# Mutants of a minibinder against an Activator of Hsp90 ATPase homologue

The target was the Activator of Hsp90 ATPase homologue 1/2-like C-terminal domain-containing protein from Alphaproteobacteria.

Target sequence: MSADETANIETRASTGERCAPDFVYTIFIKASVEAVWNGLIDQDMTKAYWGHYNESDWLPGSRWNHVRSDGSGKVDTCGRIVEIEPPRKMTWTWSFESDADSPARISRVIYELTPLGPDTKLTVIHAELEPGSPMDTGVRDGWPAVLSNLKSILETGTVLSEELWPESQA

Starting minibinder sequence: SREMRRVAEEVLRKLAEGAEPADLVRMLIAYFEERGDDKLARRLQNVLENADPTAESVKRIVKYLLQAYP

A model of the two together, with the target as the first chain:
């Protein structure tokens, strides 16, 4: 085992609870809370900026699937709605579909929307991440990319010009 | 709505009295079916089919319904 691997193991153990540090990301969007909420939920919107759409009944206890919008029908991530208070807050569980039966690989996402006059403060919290897991490493670049596209489409009508993540991850 | 509040209060009262959470979700399903809201009734039925509800699940569903149908 290399020295880098030993240092990495020690760092993960020092967090104390099978969890990586929470990912917390806040952006400000020139759109109403209702518009931002719709942008986060609506299938056509998320197809446009995320390459995936949500499949859920949107009730506490409902399943949630994140389905590729490329025609394949592949579910990349899934979970369950824990709490939902449109248009301000949602808490839901997240895992890669292949990890859905592995409790250690199930994480939690929280959306928080706060009105700022006509505009919105959006905070995304991704918590209960298994340290070093594919989810832990993937979301730290994934959330900024997705949220930047959300902001762009809400403010200008189009996503950013360049693809922000490799197509293979779609 | 006043009817939604009455149903919500009854559900929460029965929960506090020890009623089974699944039976309380069925009570909500019946309420929405009677009012012709078949979409919401089906959404609630899917919740039952995907997992056994808990007392917390019932409280969260009621909270959601009160916010969505004031």
């Amino acid at each position: 085992m290399s020295a880098d691997e030993t240092a990495n193991i020690e760092t993960r153990a020092s967090t104390g609870e099978r969890c990586a540090p929470d990912f917390v990301y806040t952006i400000f969007i020139k759109a109403s809370v209702e518009a931002v909420w719709n942008g986060l939920i609506d299938q056509d919107m998320t197809k446009a900026y995320w390459g995936h759409y949500n499949e859920s009944d949107w009730l506490p206890g409902s399943r949630w699937n994140h389905v590729r919008s490329d025609g394949s029908g592949k579910v990349d991530t899934c979970g369950r709605i824990v709490e939902i208070e449109p248009p301000r807050k949602m808490t839901w569980t997240w895992s890669f579909e292949s990890d859905a039966d592995s409790p250690a690989r199930i994480s939690r996402v929280i959306y928080e929307l706060t009105p700022l006059g006509p505009d919105t403060k959006l905070t995304v919290i991704h918590a209960e991440l298994e340290p070093g897991s594919p989810m832990d490493t993937g979301v730290r670049d994934g959330w900024p990319a997705v949220l930047s596209n959300l902001k762009s489409i809400l403010e200008t009508g189009t996503v950013l010009s360049e693809e922000l993540w490799p197509e293979s991850q779609a | 709505s006043r009817e939604m509040r009455r149903v919500a209060e009854e559900v929460l009262r029965k929960l506090a009295e020890g009623a089974e959470p699944a039976d309380l979700v069925r009570m909500l399903i019946a309420y929405f079916e009677e009012r012709g809201d078949d979409k919401l009734a089906r959404r609630l039925q899917n919740v039952l089919e995907n997992a056994d509800p808990t007392a917390e699940s019932v409280k969260r569903i009621v909270k959601y319904l009160l916010q969505a149908y004031p």

Binding was never measured, and all structures and outcomes described here were computational predictions.

## p.Pro53Ile and p.Gln67Arg

In the starting binder, the loop residue Pro53 had no stable contact with the target, while Gln67 in helix 4 lay against target Glu85. Together, p.Pro53Ile and p.Gln67Arg rendered the binder more potent in predicted binding, and this mutant became the running best. Ile53 made no lasting contact either, and Arg67 stayed against Glu85. A positive charge beside that carboxylate plausibly helped, although neither mutation was tested alone.

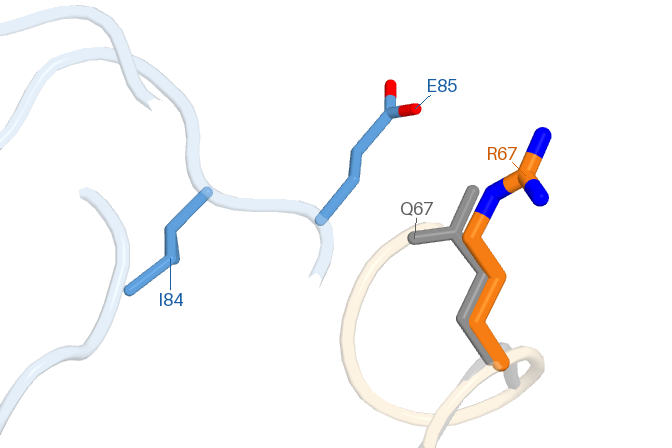
The p.Gln67Arg site, with the old side chain in gray, the new one in orange, and target Ile84 and Glu85 in blue. Throughout, dashed lines are the polar contacts of just the one model drawn; only those that persist from model to model count as bonds in the text.

## p.Leu44Val

Binder Leu44, in helix 3, rested on target Leu59. Following p.Leu44Val, the binder was predicted to bind more weakly than the running best, and the mutation was dropped. Val44 had no consistent target contact, and the binder sat differently. Valine, shorter and less suited to a helix, probably could not reach Leu59.

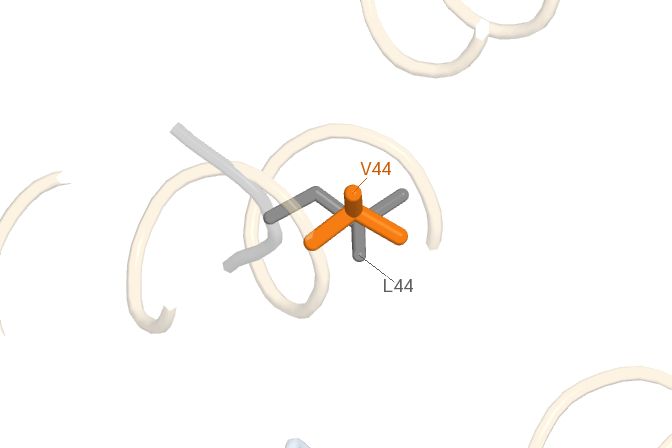
The p.Leu44Val site, with the previous binder superposed on the new pose and no target residue near enough to draw.

## p.Lys14Glu

Lys14, in binder helix 1, did not engage the target. For this binder, p.Lys14Glu was roughly binding-neutral in the model and was not retained. Glu14 also stayed clear of the target, which probably explained why the charge reversal was tolerated. Elsewhere, binder Ala51 gained a contact with target Arg80, without evident benefit.

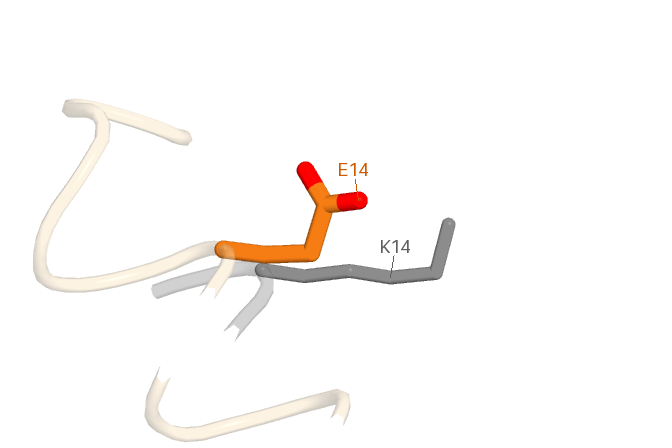
The p.Lys14Glu site, with no target residue close enough to show.

## p.Asn50Phe and p.Arg60Met

Binder Asn50, in helix 3, touched target Arg63 and hydrogen-bonded through its backbone to target Arg80. Binder Arg60, in helix 4, lay against target Pro60 and Val82. With p.Asn50Phe and p.Arg60Met, predicted binding went down, and the running best stood. In an altered pose, Phe50 met target Gly61 and Arg80, while Met60 met target Ile84 and Pro86. The two hydrophobic replacements may have favored a less complementary arrangement, but their effects could not be separated.

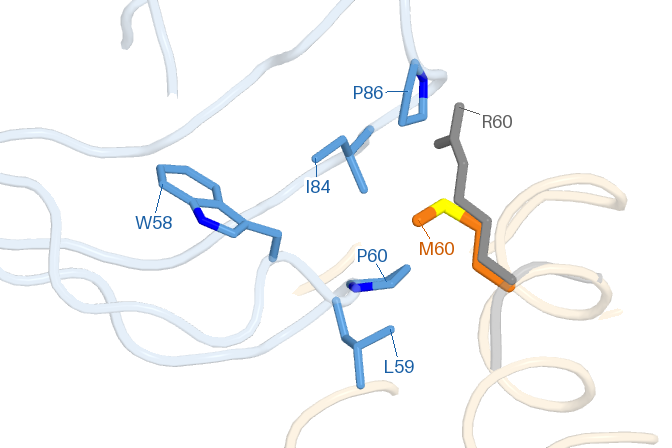
The p.Arg60Met site near target Pro60, Ile84 and Pro86, with the previous binder superposed on the new pose.

## p.Leu40Gly

Leu40, in binder helix 3, made hydrophobic contact with target Leu59. The mutation p.Leu40Gly rendered the binder far less potent in predicted binding and was discarded. The model could not place this mutant reliably. Glycine removed the side chain and added backbone flexibility, so both the contact with Leu59 and the helix itself may have suffered.

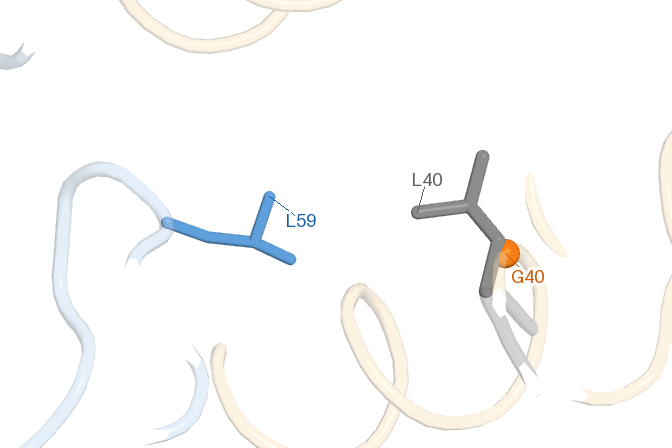
The p.Leu40Gly site beside target Leu59, with the mutant overlaid on the earlier pose.

## p.Tyr64Met

Tyr64, in binder helix 4, spanned target Leu59, Pro60, Ile84 and Pro86. Following p.Tyr64Met, the binder was expected to bind much more weakly, so tyrosine was kept. No dependable binding geometry emerged. A narrow, flexible methionine probably could not replace a broad aromatic ring across this nonpolar patch.

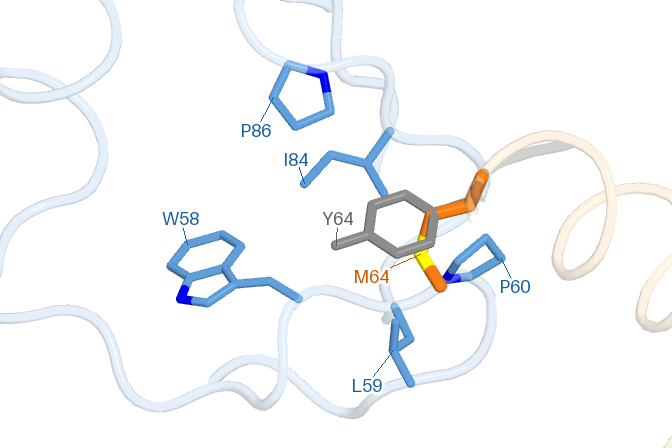
The p.Tyr64Met site among target Leu59, Pro60, Ile84 and Pro86, overlaid on the earlier pose.

## p.Arg43Glu, p.Ile61Met and p.Arg67Gly

Arg43, in binder helix 3, contacted target Asp57 and Leu59 and hydrogen-bonded to the Asp57 backbone. In helix 4, Ile61 touched target Pro60 and Arg67 touched target Glu85. For this binder, combining p.Arg43Glu, p.Ile61Met and p.Arg67Gly greatly hindered predicted binding, and none was carried forward. The mutant's position on the target was uncertain. Glu43 could not donate the hydrogen bond and may have repelled Asp57, although the two changes in helix 4 could also have contributed.

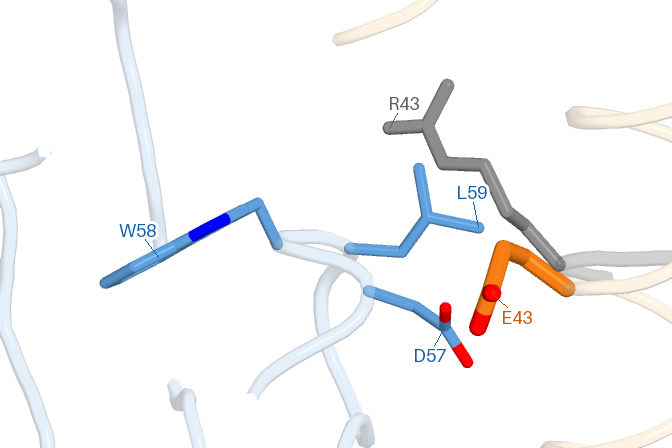
The p.Arg43Glu site with target Asp57, Trp58 and Leu59, overlaid on the earlier pose.

## p.Arg43Lys and p.Val47Met

Binder Val47 lay against target Leu59 and Gly61, one helical turn from Arg43 and its bond to target Asp57. With p.Arg43Lys and p.Val47Met, computed binding went down sharply, leaving the running best unchanged. No well-defined complex was obtained. Keeping the positive charge was thus not enough in this pairing: lysine may have lacked arginine's hydrogen-bonding geometry, methionine may have crowded the target loop, or both.

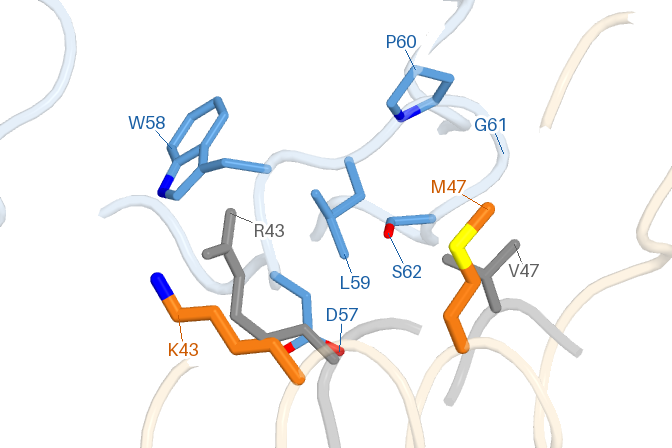
The p.Val47Met and p.Arg43Lys sites with target residues Asp57 through Ser62.

## p.Arg43Glu and p.Arg60Lys

Binder Arg43 engaged target Asp57 and Leu59, and binder Arg60 covered target Pro60 and Val82. Together, p.Arg43Glu and p.Arg60Lys rendered the binder far less potent in modelled binding, and both arginines were retained. The mutant had no trustworthy placement. Every mutant lacking Arg43 up to this point had fared much worse, suggesting that its guanidinium group mattered, though other mutations always accompanied its loss.

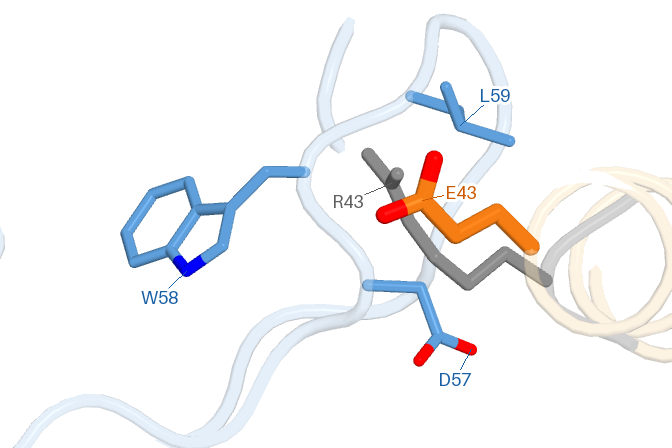
The p.Arg43Glu site beside target Asp57, Trp58 and Leu59, with this mutant superposed on the earlier pose.

## p.Leu40Met, p.Ala51Ser and p.Ile61Leu

Binder Leu40 and Ile61 rested on target Leu59 and Pro60, respectively, while Ala51, in a binder loop, only grazed target Gly61 and Arg80. Following p.Leu40Met, p.Ala51Ser and p.Ile61Leu, the binder was predicted to bind more strongly, and all three entered the running best. Each new residue kept its predecessor's partners, so the contacts did not explain the gain. A subtly better hydrophobic fit was possible, but no single mutation could be credited.

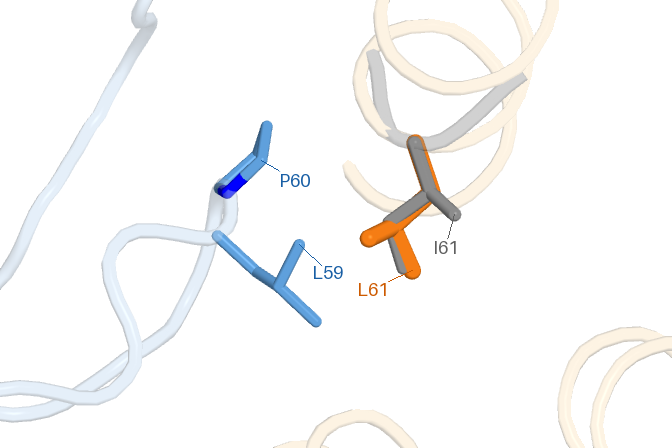
The p.Ile61Leu site with target Leu59 and Pro60.

## p.Asn46Phe, p.Asn50Glu and p.Leu61Tyr

In binder helix 3, Asn46 hydrogen-bonded to target Asp57 and Asn50 engaged target Arg63 and Arg80; in helix 4, Leu61 touched target Pro60. For this binder, p.Asn46Phe, p.Asn50Glu and p.Leu61Tyr together severely hindered predicted binding and were set aside. The model gave no reliable arrangement of the two proteins. Phenylalanine could not preserve the bond to Asp57, and tyrosine may have been too bulky against Pro60. Any attraction between Glu50 and the target arginines apparently failed to compensate.

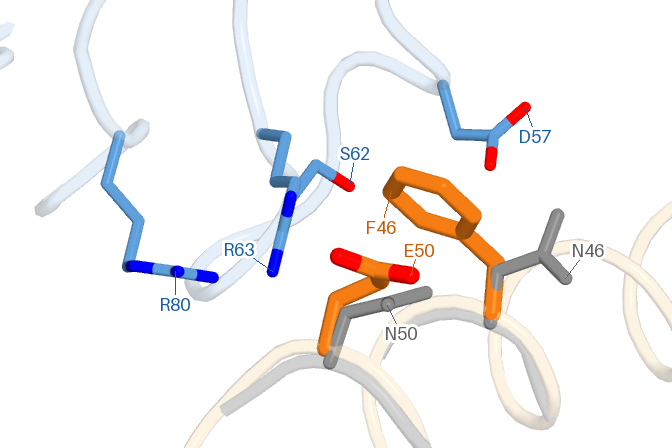
The p.Asn46Phe and p.Asn50Glu sites with target Asp57, Ser62, Arg63 and Arg80, overlaid on the earlier pose.

## p.Asn50Ile and p.Lys63Ala

Lys63, in binder helix 4, formed salt bridges with target Glu83 and Glu85, while binder Asn50 met target Arg63 and Arg80. With p.Asn50Ile and p.Lys63Ala, predicted binding fell steeply, and the running best was kept. Ile50 touched Arg80 but lost the backbone hydrogen bond and the contact with target Arg63, and binder Ala63 no longer reached the target. The loss of polar interactions at either site, or both, probably accounted for the decline.

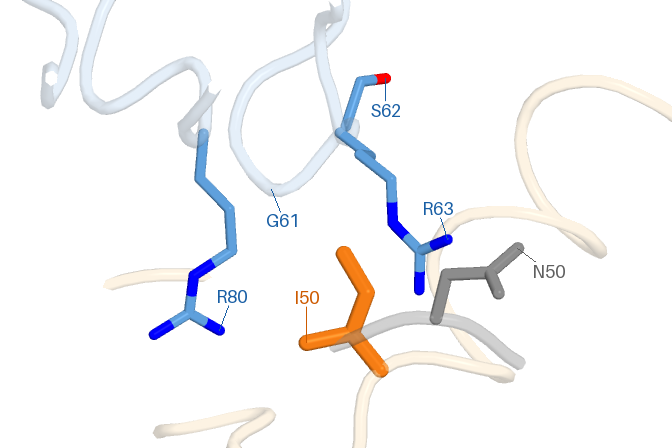
The p.Asn50Ile site with target Gly61, Ser62, Arg63 and Arg80, with the previous binder superposed on the new pose.

## p.Leu61Asp, p.Tyr64Trp and p.Arg67Asn

Along binder helix 4, Leu61 touched target Pro60, Tyr64 covered target Leu59, Pro60 and Ile84, and Arg67 by now formed a salt bridge with target Glu85. Together, p.Leu61Asp, p.Tyr64Trp and p.Arg67Asn rendered the binder much less potent in computed binding and were rejected. The new contacts could not be assigned with confidence. Possible causes included a carboxylate against nonpolar Pro60, an oversized ring at position 64 and the missing salt bridge.

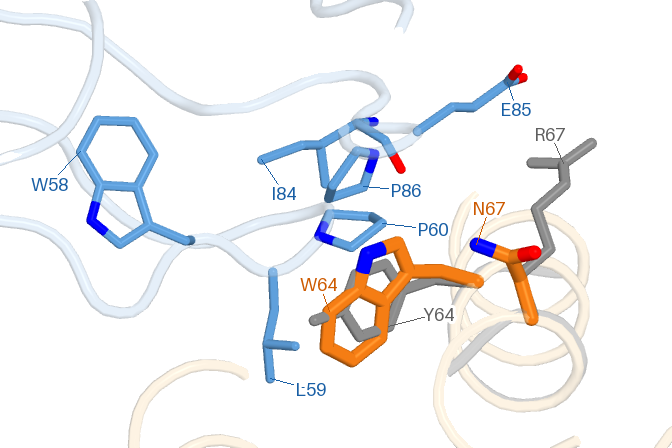
The p.Tyr64Trp and p.Arg67Asn sites near target Leu59, Pro60, Ile84 and Glu85, overlaid on the earlier pose.

## p.Arg43Lys, p.Tyr64Arg and p.Arg67Lys

Binder Arg43 bonded to the backbone of target Asp57, Tyr64 covered the nonpolar patch around target Pro60, and Arg67 paired with target Glu85. Following p.Arg43Lys, p.Tyr64Arg and p.Arg67Lys, the binder was predicted to bind far more weakly, and the running best stood. The complex was too uncertain to interpret. Given the effect of p.Tyr64Met alone, losing the aromatic ring was a likely cause, though the lysines may have added to it.

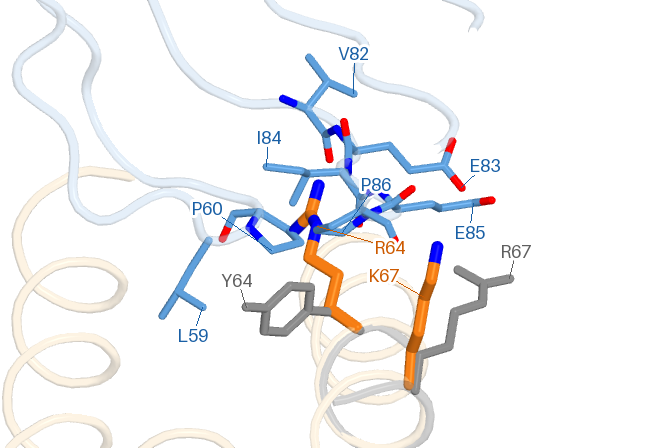
The p.Tyr64Arg and p.Arg67Lys sites near target Leu59, Pro60 and Val82 through Pro86, overlaid on the earlier pose.

## p.Lys14Arg, p.Glu20Asp and p.Lys39Glu

Binder Lys14 in helix 1, Glu20 in a loop and Lys39 in helix 3 all lacked persistent target contacts. For this binder, p.Lys14Arg, p.Glu20Asp and p.Lys39Glu were together about binding-neutral in the prediction and were not adopted. Their replacements likewise stayed out of the interface, which probably explained the tolerance.

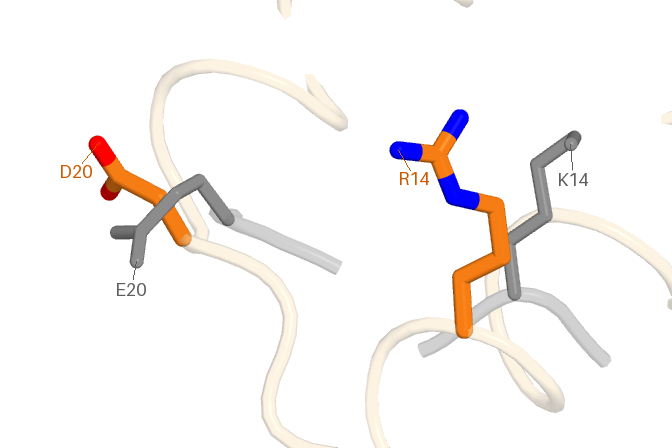
The p.Lys14Arg and p.Glu20Asp sites, with no target residue near enough to draw.

## p.Asn50Tyr

Binder Asn50 lay against target Arg63, with its backbone bonded to target Arg80. With p.Asn50Tyr alone, modelled binding went down sharply, so asparagine remained. The mutant found no convincing position on the target. Phenylalanine, glutamate and isoleucine had also appeared here in poorer mutants, consistent with a site suited to a small, neutral, polar side chain.

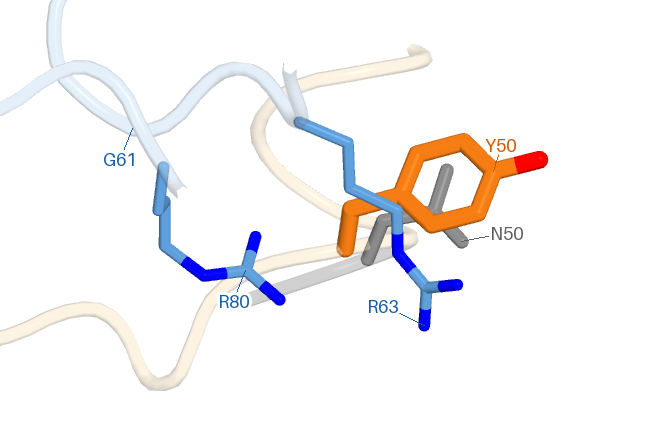
The p.Asn50Tyr site with target Gly61, Arg63 and Arg80, overlaid on the earlier pose.

## p.Ser57Leu

Ser57, in binder helix 4, made no sustained contact with the target. The mutation p.Ser57Leu rendered the binder more potent in predicted binding and was carried forward. Leu57 lay against target Pro60 and Gly61. The larger nonpolar side chain probably extended the hydrophobic contact around this loop, and leucine's preference for helices may also have helped.

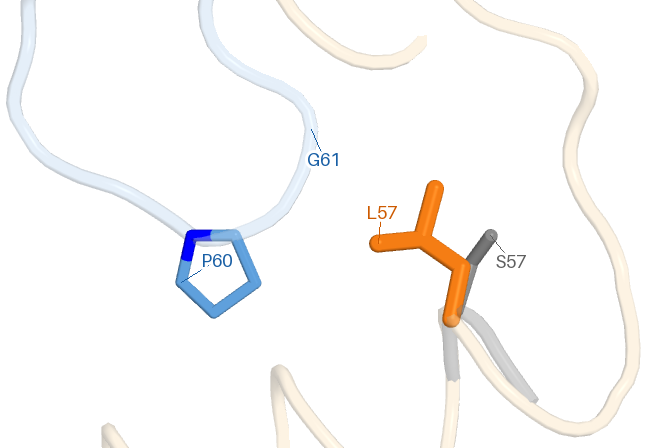
The p.Ser57Leu site with target Pro60 and Gly61.

## The combined mutations and what the predictions favored

The best design overall carried p.Leu40Met, p.Ala51Ser, p.Pro53Ile, p.Ser57Leu, p.Ile61Leu and p.Gln67Arg. It ranked far above the start in predicted binding, and its interface was modelled with confidence.

Final sequence: SREMRRVAEEVLRKLAEGAEPADLVRMLIAYFEERGDDKMARRLQNVLENSDITAELVKRLVKYLLRAYP

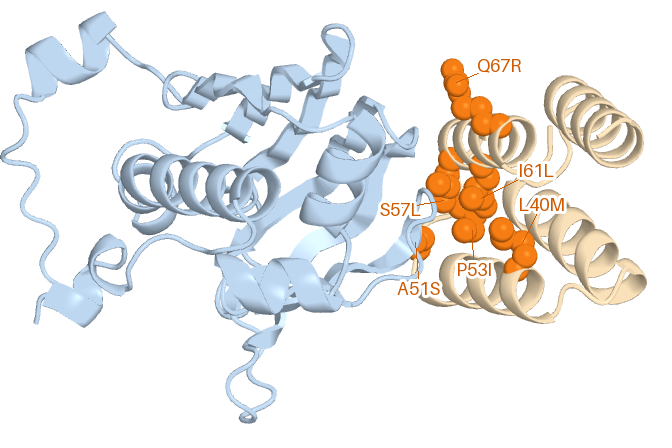
The whole final complex, with the target in pale blue, the binder in pale orange and side chains that differ from the start as orange spheres.

The predictions favored a binder whose helices 3 and 4 surrounded target Leu59, Pro60 and Gly61 with nonpolar side chains. On the binder, this meant methionine or leucine at 40, leucine at 44 and 57, valine at 47, leucine or isoleucine at 61, and a tyrosine at 64 that also reached target Ile84.

Around this core, they favored polar partners. Binder Arg43 and Asn46 hydrogen-bonded to target Asp57, binder Asn50 to target Arg63 and Arg80, and binder Ser51 to target Arg80 and the Gly61 backbone. Binder Arg60 lay over target Pro60 and Val82, while binder Lys63 and Arg67 formed salt bridges with target Glu83 and Glu85, respectively.

Single mutations argued against shrinking binder residues 40 or 44, removing the ring at 64, or placing a bulky ring at 50. Combined mutations argued, less directly, against replacing Arg43, removing the positive charges at 63 and 67, or introducing acids beside target Asp57 and Pro60. The changes tried at binder positions 14, 20 and 39, outside the interface, made little predicted difference.